# Fitting a minibinder to the strands of YceI

An arginine on a beta strand is the landmark of this binding site, offering a partner both a charged tip and a long stem to lie against. Nearby strands add a hydrophobic patch of valine, methionine and proline side chains. The site belongs to the polyisoprenoid-binding protein YceI from Ornithinimicrobium cerasi, and the binder was a helical miniprotein of 66 residues. All structures and binding effects described here were computed, not measured.

Target sequence: MTLFDPSMSGEWRFDPAHTRVGFSARHAMVTTVRGTFKEVSGVIRVDAEEVSRSSVEVVIQAASVDTYNAQRDEHLRSVDFFDVETYPEIRFVSSTVDEVEEDNFMVVGDLTIKSTTKQVAIPIALLGIQRDPMGNLRAGFEATRRLNRKEFGLHWNMPLDKGGVLVSEKVSLEFEISAIKTEDADQAS

Starting binder: MSEKEKKLEKLIEKLKTSKDKKPVLQEILEIAKKNPEFLDKAYDLNPADFGKEETKISYKFIKENQ

Here is the predicted structure of the unmutated complex.
Amino acid sequence: MTLFDPSMSGEWRFDPAHTRVGFSARHAMVTTVRGTFKEVSGVIRVDAEEVSRSSVEVVIQAASVDTYNAQRDEHLRSVDFFDVETYPEIRFVSSTVDEVEEDNFMVVGDLTIKSTTKQVAIPIALLGIQRDPMGNLRAGFEATRRLNRKEFGLHWNMPLDKGGVLVSEKVSLEFEISAIKTEDADQAS
Amino acid sequence: MSEKEKKLEKLIEKLKTSKDKKPVLQEILEIAKKNPEFLDKAYDLNPADFGKEETKISYKFIKENQ
């Protein structure tokens, strides 16, 4: 099954149980810090006849950050970093969707982190479409985009004894999305 | 603004009106490849300035250089 099949048109929602939004950055110049956001929702509106009419919206709860270190996670939630009491959500809203080759898409949209919104281009791969054992039509997507966190006001750092900084400015965002097509009740009319 | 940044901005503006967009895009990307401080600007060029071939070129550039 492919997105060119007209039956693929419609609303597809992220399955939070099988969707992962992660990130990685260099730590102390020698290792990698990895984490996830545990609360992510999203909707993909697919137009299989005209892919450029398709859209994507993603909402990430910033307080759900998990780097497997409770003290670090509390610091990331604080006013020193995400300031989740003021800015509870990280949002992405697409403006264009283009298929560049079979199963590979360029999605351009506005990424909002804290008070900063910037247009970003994200290359996305469709990994497959399958009907699952429960009868749901399911699509898998994968994407990675490296960003500079300072462009979004995420400035906190700490110098190291021998030079360099504790956490890198470049951060890789990593998306593994499982989306389920919702059945539209209007189709029965 | 540096001379390289001024050149890049002129090329980005030229991209909006050029009939043959591919060579203009390729020059932008080459400057960004040699000058990593411009990579994000090159990644995030306005898709309204592109045709299908330019979008494919930009897609590959992001995949290969990030």

The binder's third helix lay by the target's Arg145, while its fourth covered the patch around the target's Met106 and Pro123. A script chose the substitutions, making each in the best design so far, here called the working design.

## The charged site and the hydrophobic patch

The first variant changed Asp40 to Lys in the binder's third helix. The aspartate had formed salt bridges with the target's Arg145 and Lys170, although it also sat near the like-charged Glu151. The prediction was that this substitution greatly weakened binding. The variant could not be placed reliably on the target, so there were no new contacts to read. Bringing a positive charge up to two positive partners probably turned attraction into repulsion, and Asp40 stayed.

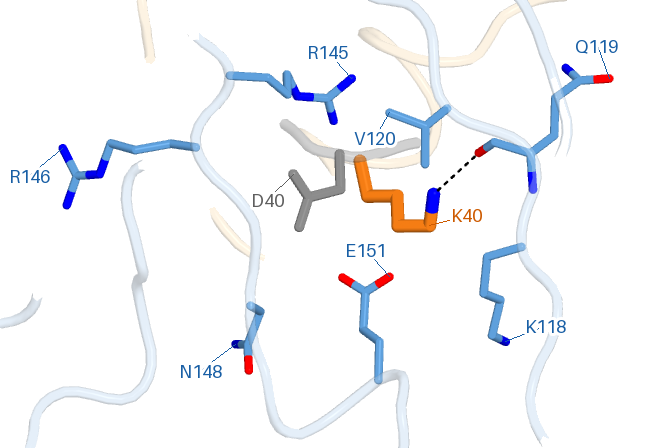
Asp40 to Lys, with the old side chain in gray, the new one in orange and target residues, including Arg145, Arg146 and Glu151, in blue. These views use one predicted model apiece and draw its polar contacts as dashes; the text counts only contacts that most of the models share.

On the fourth helix, Tyr59 to Ile replaced a residue that rested against the target's Val100, Asn104, Phe105, Met106 and Pro123 and hydrogen-bonded to Asn104. After this substitution, the binder was predicted to hold on far more loosely than the working design. Again, no dependable arrangement of the complex emerged. Isoleucine is hydrophobic, but it presumably could not supply either the reach of the ring or the hydrogen bonding of the hydroxyl.

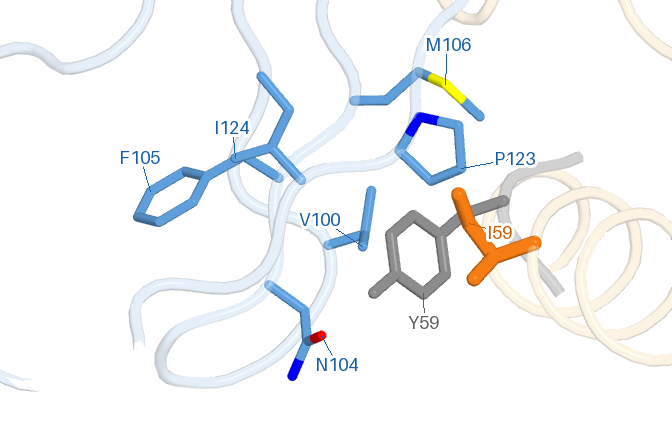
Tyr59 to Ile among the target's Val100, Asn104, Phe105, Met106 and Pro123.

One turn along the helix came Ile62 to Met, where the isoleucine had touched the target's Met106 and Pro123. With methionine introduced, the predicted affinity rose. Met62 kept both contacts and also reached the target's Arg145, while the binder's Tyr59 gained a hydrogen bond to the target backbone at Ile124. The longer, unbranched side chain may have fitted better between the hydrophobic patch and the arginine. This variant became the working design.

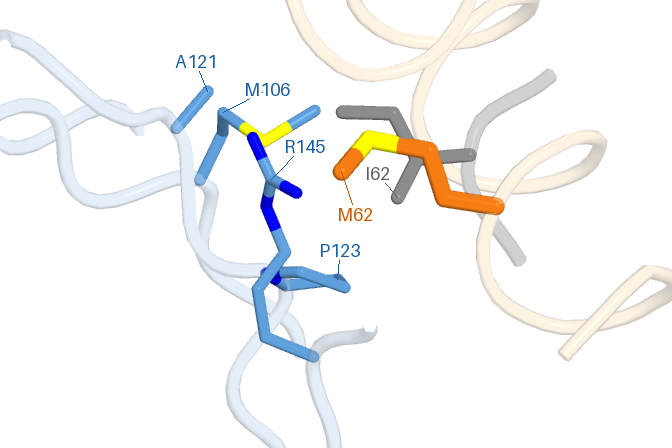
Ile62 to Met beside the target's Met106, Ala121, Pro123 and Arg145.

## Around the rim of the interface

Leu39 to Ser altered a third-helix residue that lay against the target's Arg146. Its computed consequence for complex formation was a loss. Serine only grazed the target's Arg146 and Lys170. Arginine has hydrocarbon surface as well as charge, and leucine probably covered that surface in a way a small polar group could not.

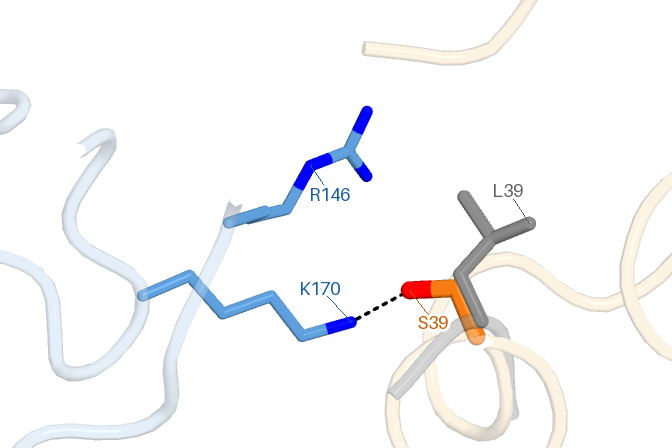
Leu39 to Ser near the target's Arg146 and Lys170.

At the binder's C-terminal tip, Gln66 to Ile replaced a residue that, in the working design, touched the target's Thr144 and hydrogen-bonded to its backbone. Set against that design, the variant was predicted to bind much more weakly. Isoleucine still touched Thr144, but the hydrogen bond was gone. This suggested that the strand's backbone needed a polar partner, and that contact alone was not enough.

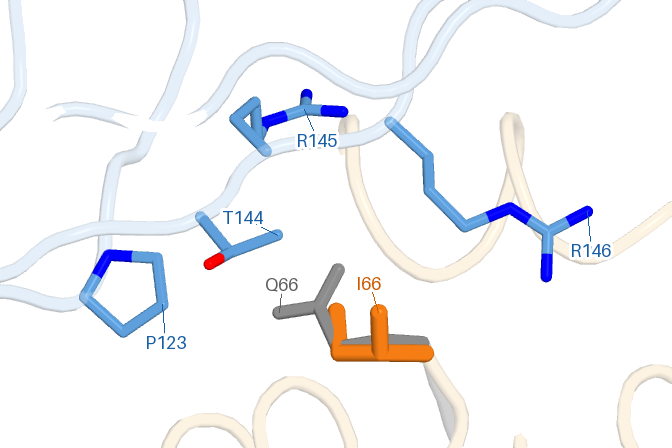
Gln66 to Ile alongside the target's Thr144, Arg145 and Arg146.

Pro47 to Ser fell in the loop between the third and fourth helices, where proline nestled against the target's Val108 and Ala121. After this substitution, the binder was expected to bind more loosely. Serine made only a glancing contact with Val108. Elsewhere, the binder's Gln66 gained contact with the target's Arg145, but Tyr43 lost its packing and backbone hydrogen bond there, and Tyr59 lost its bond to the target's Ile124. Proline's rigid ring may therefore have helped to position both helices, besides providing a nonpolar contact.

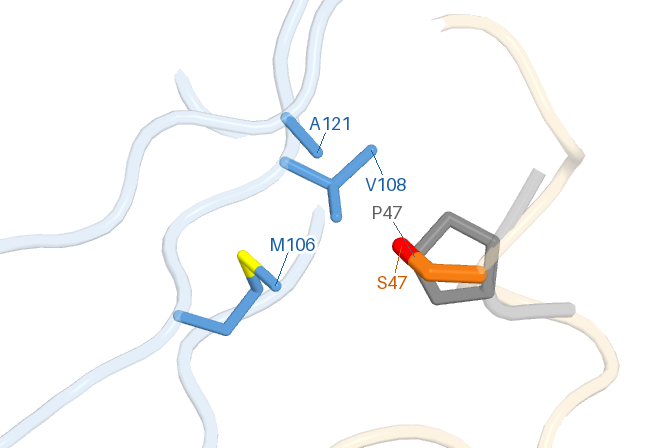
Pro47 to Ser facing the target's Met106, Val108 and Ala121.

Near the end of the fourth helix, Lys63 to Phe changed a side chain that leaned on the target's Pro123. The calculations suggested that this weakened binding considerably. Phenylalanine found no lasting contact with the target. Aromatic rings often pair well with proline, but here a flexible lysine chain could apparently reach a surface that a stiff ring missed.

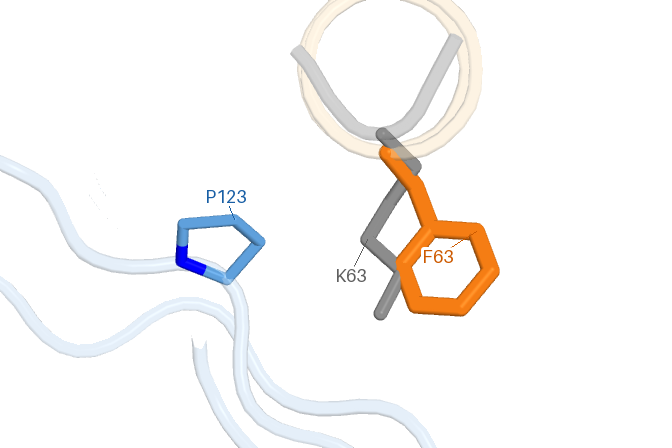
Lys63 to Phe shown with the target's Pro123.

## The tyrosine on the fourth helix

Tyr59 to Phe removed only a hydroxyl group. In the working design, this tyrosine spanned the hydrophobic patch and hydrogen-bonded to both the target's Asn104 and the backbone of Ile124. After the substitution, the modelled binder held the target much more loosely. The ring still met Val100, Asn104, Phe105, Met106 and Pro123, but both hydrogen bonds had vanished. Whereas isoleucine had changed shape and polarity together, phenylalanine separated the two, and the result pointed to the hydroxyl as a major contributor.

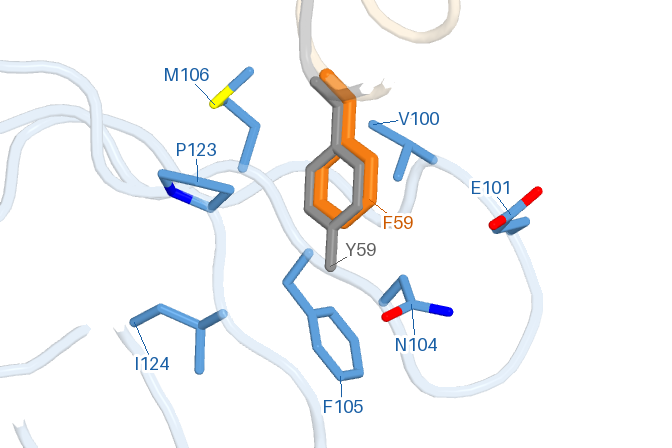
Tyr59 to Phe with the target's Val100, Asn104, Met106, Pro123 and Ile124.

## Polar residues on and beside the third helix

Asp40 to Ser shortened and neutralized a side chain that, in the working design, lay against the target's Lys170 and formed a salt bridge with it. With serine in place, the predicted affinity fell sharply. Ser40 merely brushed the target's Arg145, Asn148 and Glu151. The binder's Tyr43 lost its backbone hydrogen bond to Arg145, and Met62 took over from Pro47 in touching the target's Ala121. Removing the negative charge thus seemed costly even without reversing it.

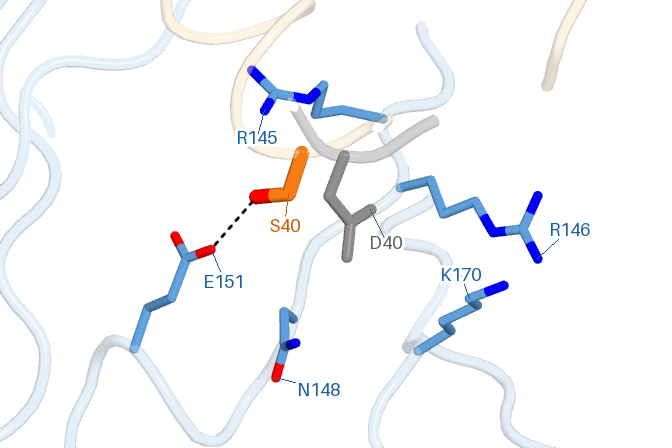
Asp40 to Ser amid the target's Arg145, Asn148, Glu151 and Lys170.

In the loop just past this helix, Asn46 to Lys replaced a hydrogen-bond partner of the target's Gln119. The predicted effect on complex formation was a loss. Lysine scarcely met Gln119, and the bond disappeared. The short amide was probably better placed for it than an amine at the end of a long, mobile chain.

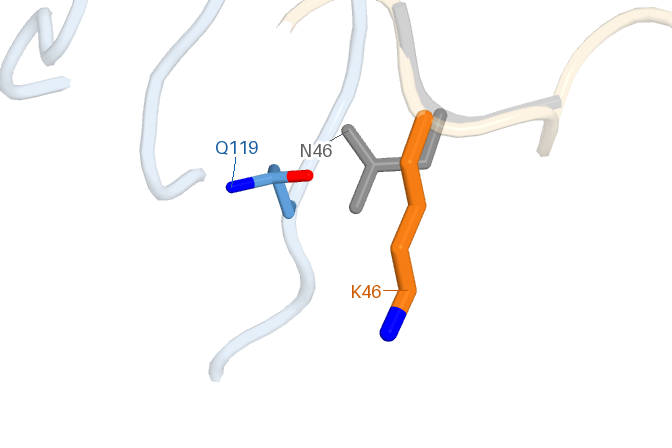
Asn46 to Lys next to the target's Gln119.

Asp40 to His exchanged the acid paired with the target's Lys170 for a polar, mostly uncharged ring. Compared with the working design, this variant was computed to bind more weakly. Histidine settled against the target's Asn148 and made no salt bridge. That new contact may have offered some compensation, since the setback was smaller than with serine or lysine.

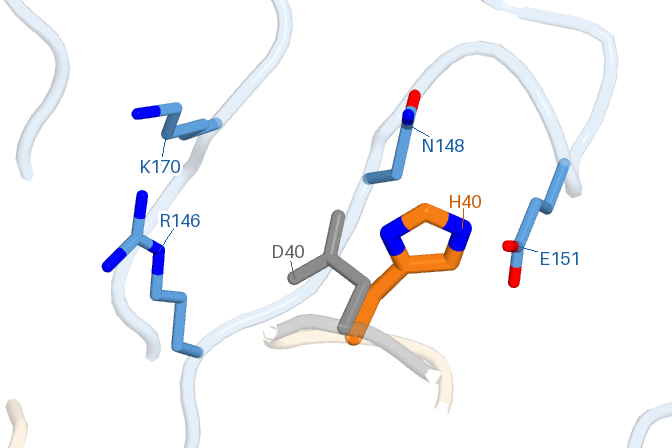
Asp40 to His near the target's Arg146, Asn148, Glu151 and Lys170.

Asp40 to Glu kept the charge that paired with the target's Lys170 and lengthened the side chain by one carbon. After this substitution, the expectation was looser binding. Glutamate formed salt bridges with the target's Arg146 and Lys170 and rested on Leu147 and Lys170, while the binder's Pro47 lost touch with the target's Ala121. These contacts did not readily explain the result. The extra length might have cost flexibility on binding or nudged the loop out of place.

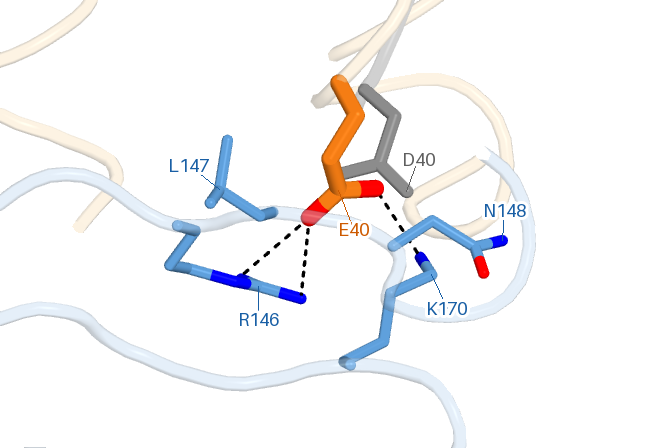
Asp40 to Glu with the target's Arg146, Leu147, Asn148 and Lys170.

Asp40 to Leu swapped the same salt-bridge partner of Lys170 for a hydrocarbon of roughly similar shape. The prediction was that binding became far weaker. Leucine lay against the target's Arg145. The binder's Tyr43 gave up its packing and backbone hydrogen bond there and moved onto the target's Met106 and Ala121, while the binder's Asp44 drew away from the target's Glu151 and gained a backbone hydrogen bond to Gln119. The helix appeared to have shifted, suggesting that shape could not stand in for charge. The working design kept its aspartate.

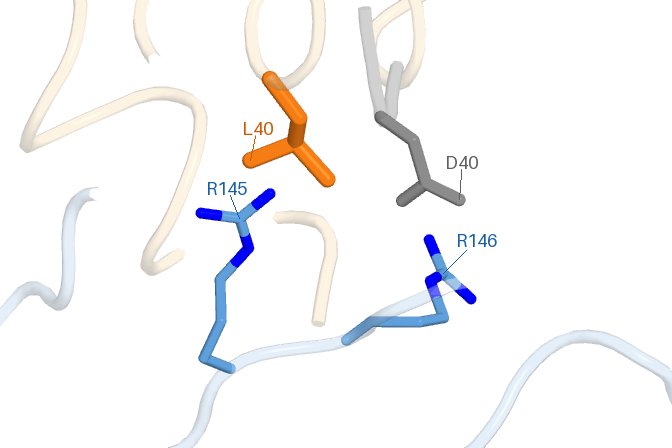
Asp40 to Leu by the target's Arg145 and Arg146, with the old binder superimposed on the new pose.

## Charged side chains along both helices

Lys60 to Gln removed a charge from a fourth-helix position that had no consistent contact with the target. After this substitution, the binder was predicted to hold on about as tightly as the working design. Glutamine did not engage the target either, which probably explained the tolerance. Farther off, the target's Lys170 lost its salt bridge with the binder's Asp40 and gained a hydrogen bond with the backbone of Gln66. The substitution was not carried forward.

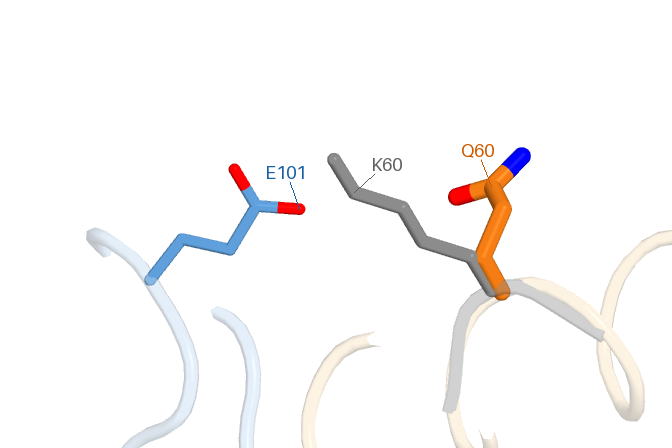
Lys60 to Gln shown with the target's Glu101.

On the third helix, Asp44 to Glu lengthened an acid that formed salt bridges with the target's Lys118 and Arg145, close to the negative Glu151. With glutamate introduced, the computed affinity fell. Both salt bridges were lost while the like-charged neighbor remained, and a new bridge from the binder's Lys60 to the target's Glu101 evidently did not make up for them. As at position 40, the placement of the charge seemed to matter along with its sign.

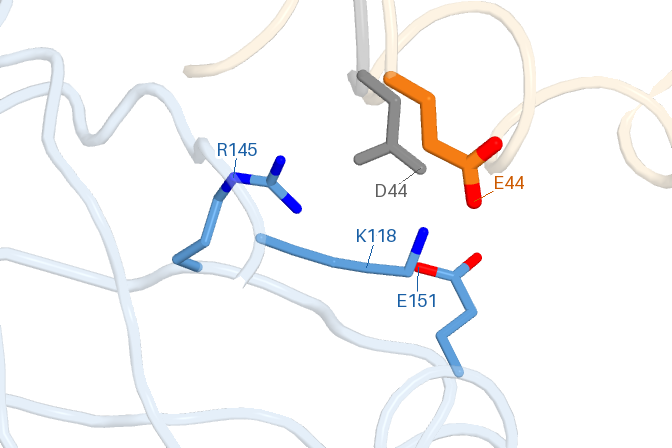
Asp44 to Glu among the target's Lys118, Arg145 and Glu151.

Lys56 to Phe put a ring on the fourth helix where lysine had only skimmed the target's Val100. Relative to the working design, the variant was predicted to be a much weaker binder. Phenylalanine did make fuller contact with Val100, but the binder's Tyr59 lost its hydrogen bond to the target's Ile124 backbone. Added bulk one turn from the tyrosine may have disturbed a more valuable interaction than it created.

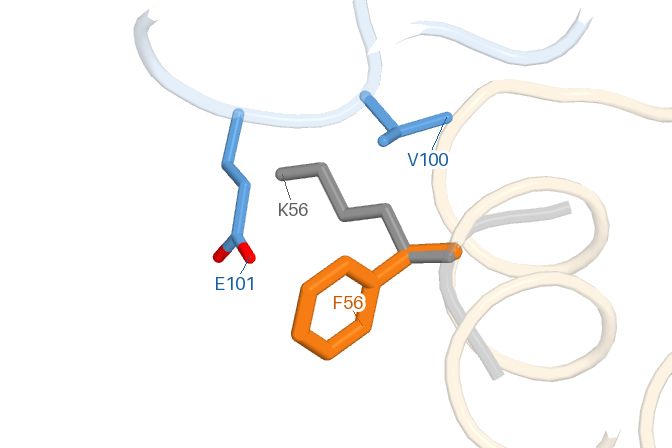
Lys56 to Phe beside the target's Val100 and Glu101.

## The ring against the arginines

Tyr43 to Trp enlarged a third-helix residue that lay across the target's Arg145 and Arg146 and used its own backbone to hydrogen-bond to Arg145. After this substitution, the binder was expected to bind much as before. Tryptophan preserved those interactions and added the target's Pro123, while the binder's Met62 traded contact with Arg145 for Ala121. The gains and losses may have cancelled, and the working design was unchanged.

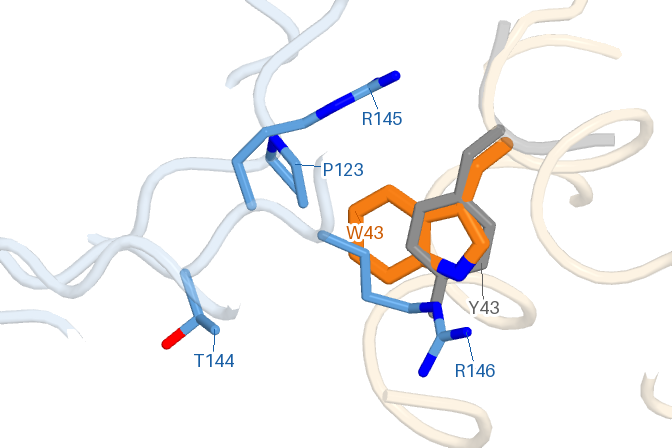
Tyr43 to Trp with the target's Pro123, Thr144, Arg145 and Arg146.

Tyr43 to Phe took the hydroxyl off that same ring lying on Arg145 and Arg146. Its predicted consequence for complex formation was a gain. Phenylalanine kept the same packing and backbone hydrogen bond, so the contacts did not reveal why. One possibility was that this hydroxyl, unlike that of Tyr59, shed water on binding without finding a partner in return. The substitution was kept.

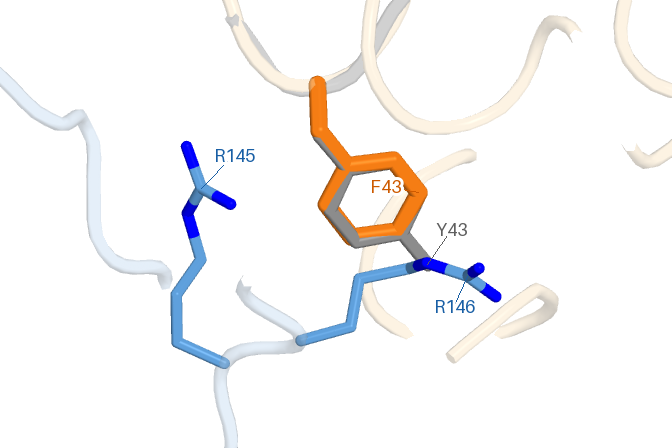
Tyr43 to Phe against the target's Arg145 and Arg146.

## What this surface asks of a binder

The best design overall combined Ile62 to Met with Tyr43 to Phe. It was predicted to bind far better than the starting binder, and its interface was modelled with confidence.

Final binder: MSEKEKKLEKLIEKLKTSKDKKPVLQEILEIAKKNPEFLDKAFDLNPADFGKEETKISYKFMKENQ

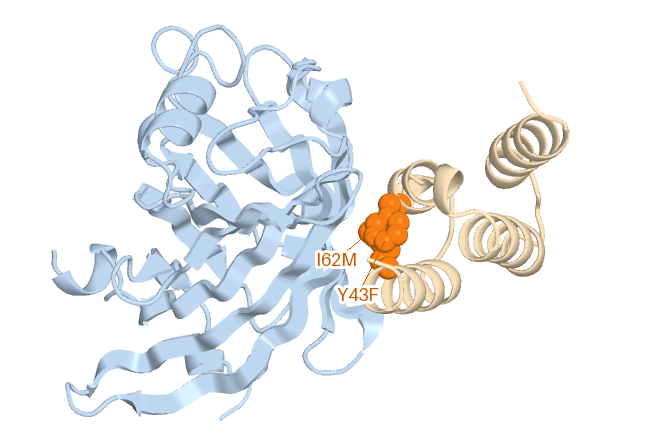
The whole final complex, with the target in pale blue, the binder in pale orange and the side chains of Phe43 and Met62 as orange spheres.

Over the target's hydrophobic patch, the predictions favored a tyrosine at binder position 59, with its ring on the patch and its hydroxyl available to the target's Asn104 and Ile124 backbone. They preferred a flexible methionine at 62, reaching from that patch to the target's Arg145. Against the arginines, they favored nonpolar surface from Leu39 and Phe43, together with short acids at 40 and 44. In the final model, the binder's Asp40 paired with the target's Arg146, and Asp44 with Lys118 and Arg145. The partners of Asp40 varied between models, but no replacement tried there matched it.

Around the rim, the predictions favored keeping the binder's rigid Pro47 and the hydrogen-bonding amides of Asn46 and Gln66. They argued against removing or lengthening the two acids, stripping the hydroxyl from Tyr59, or replacing Lys56 or Lys63 with phenylalanine. An extra contact was no promise of tighter predicted binding, and both retained substitutions preserved the contacts already made at their positions.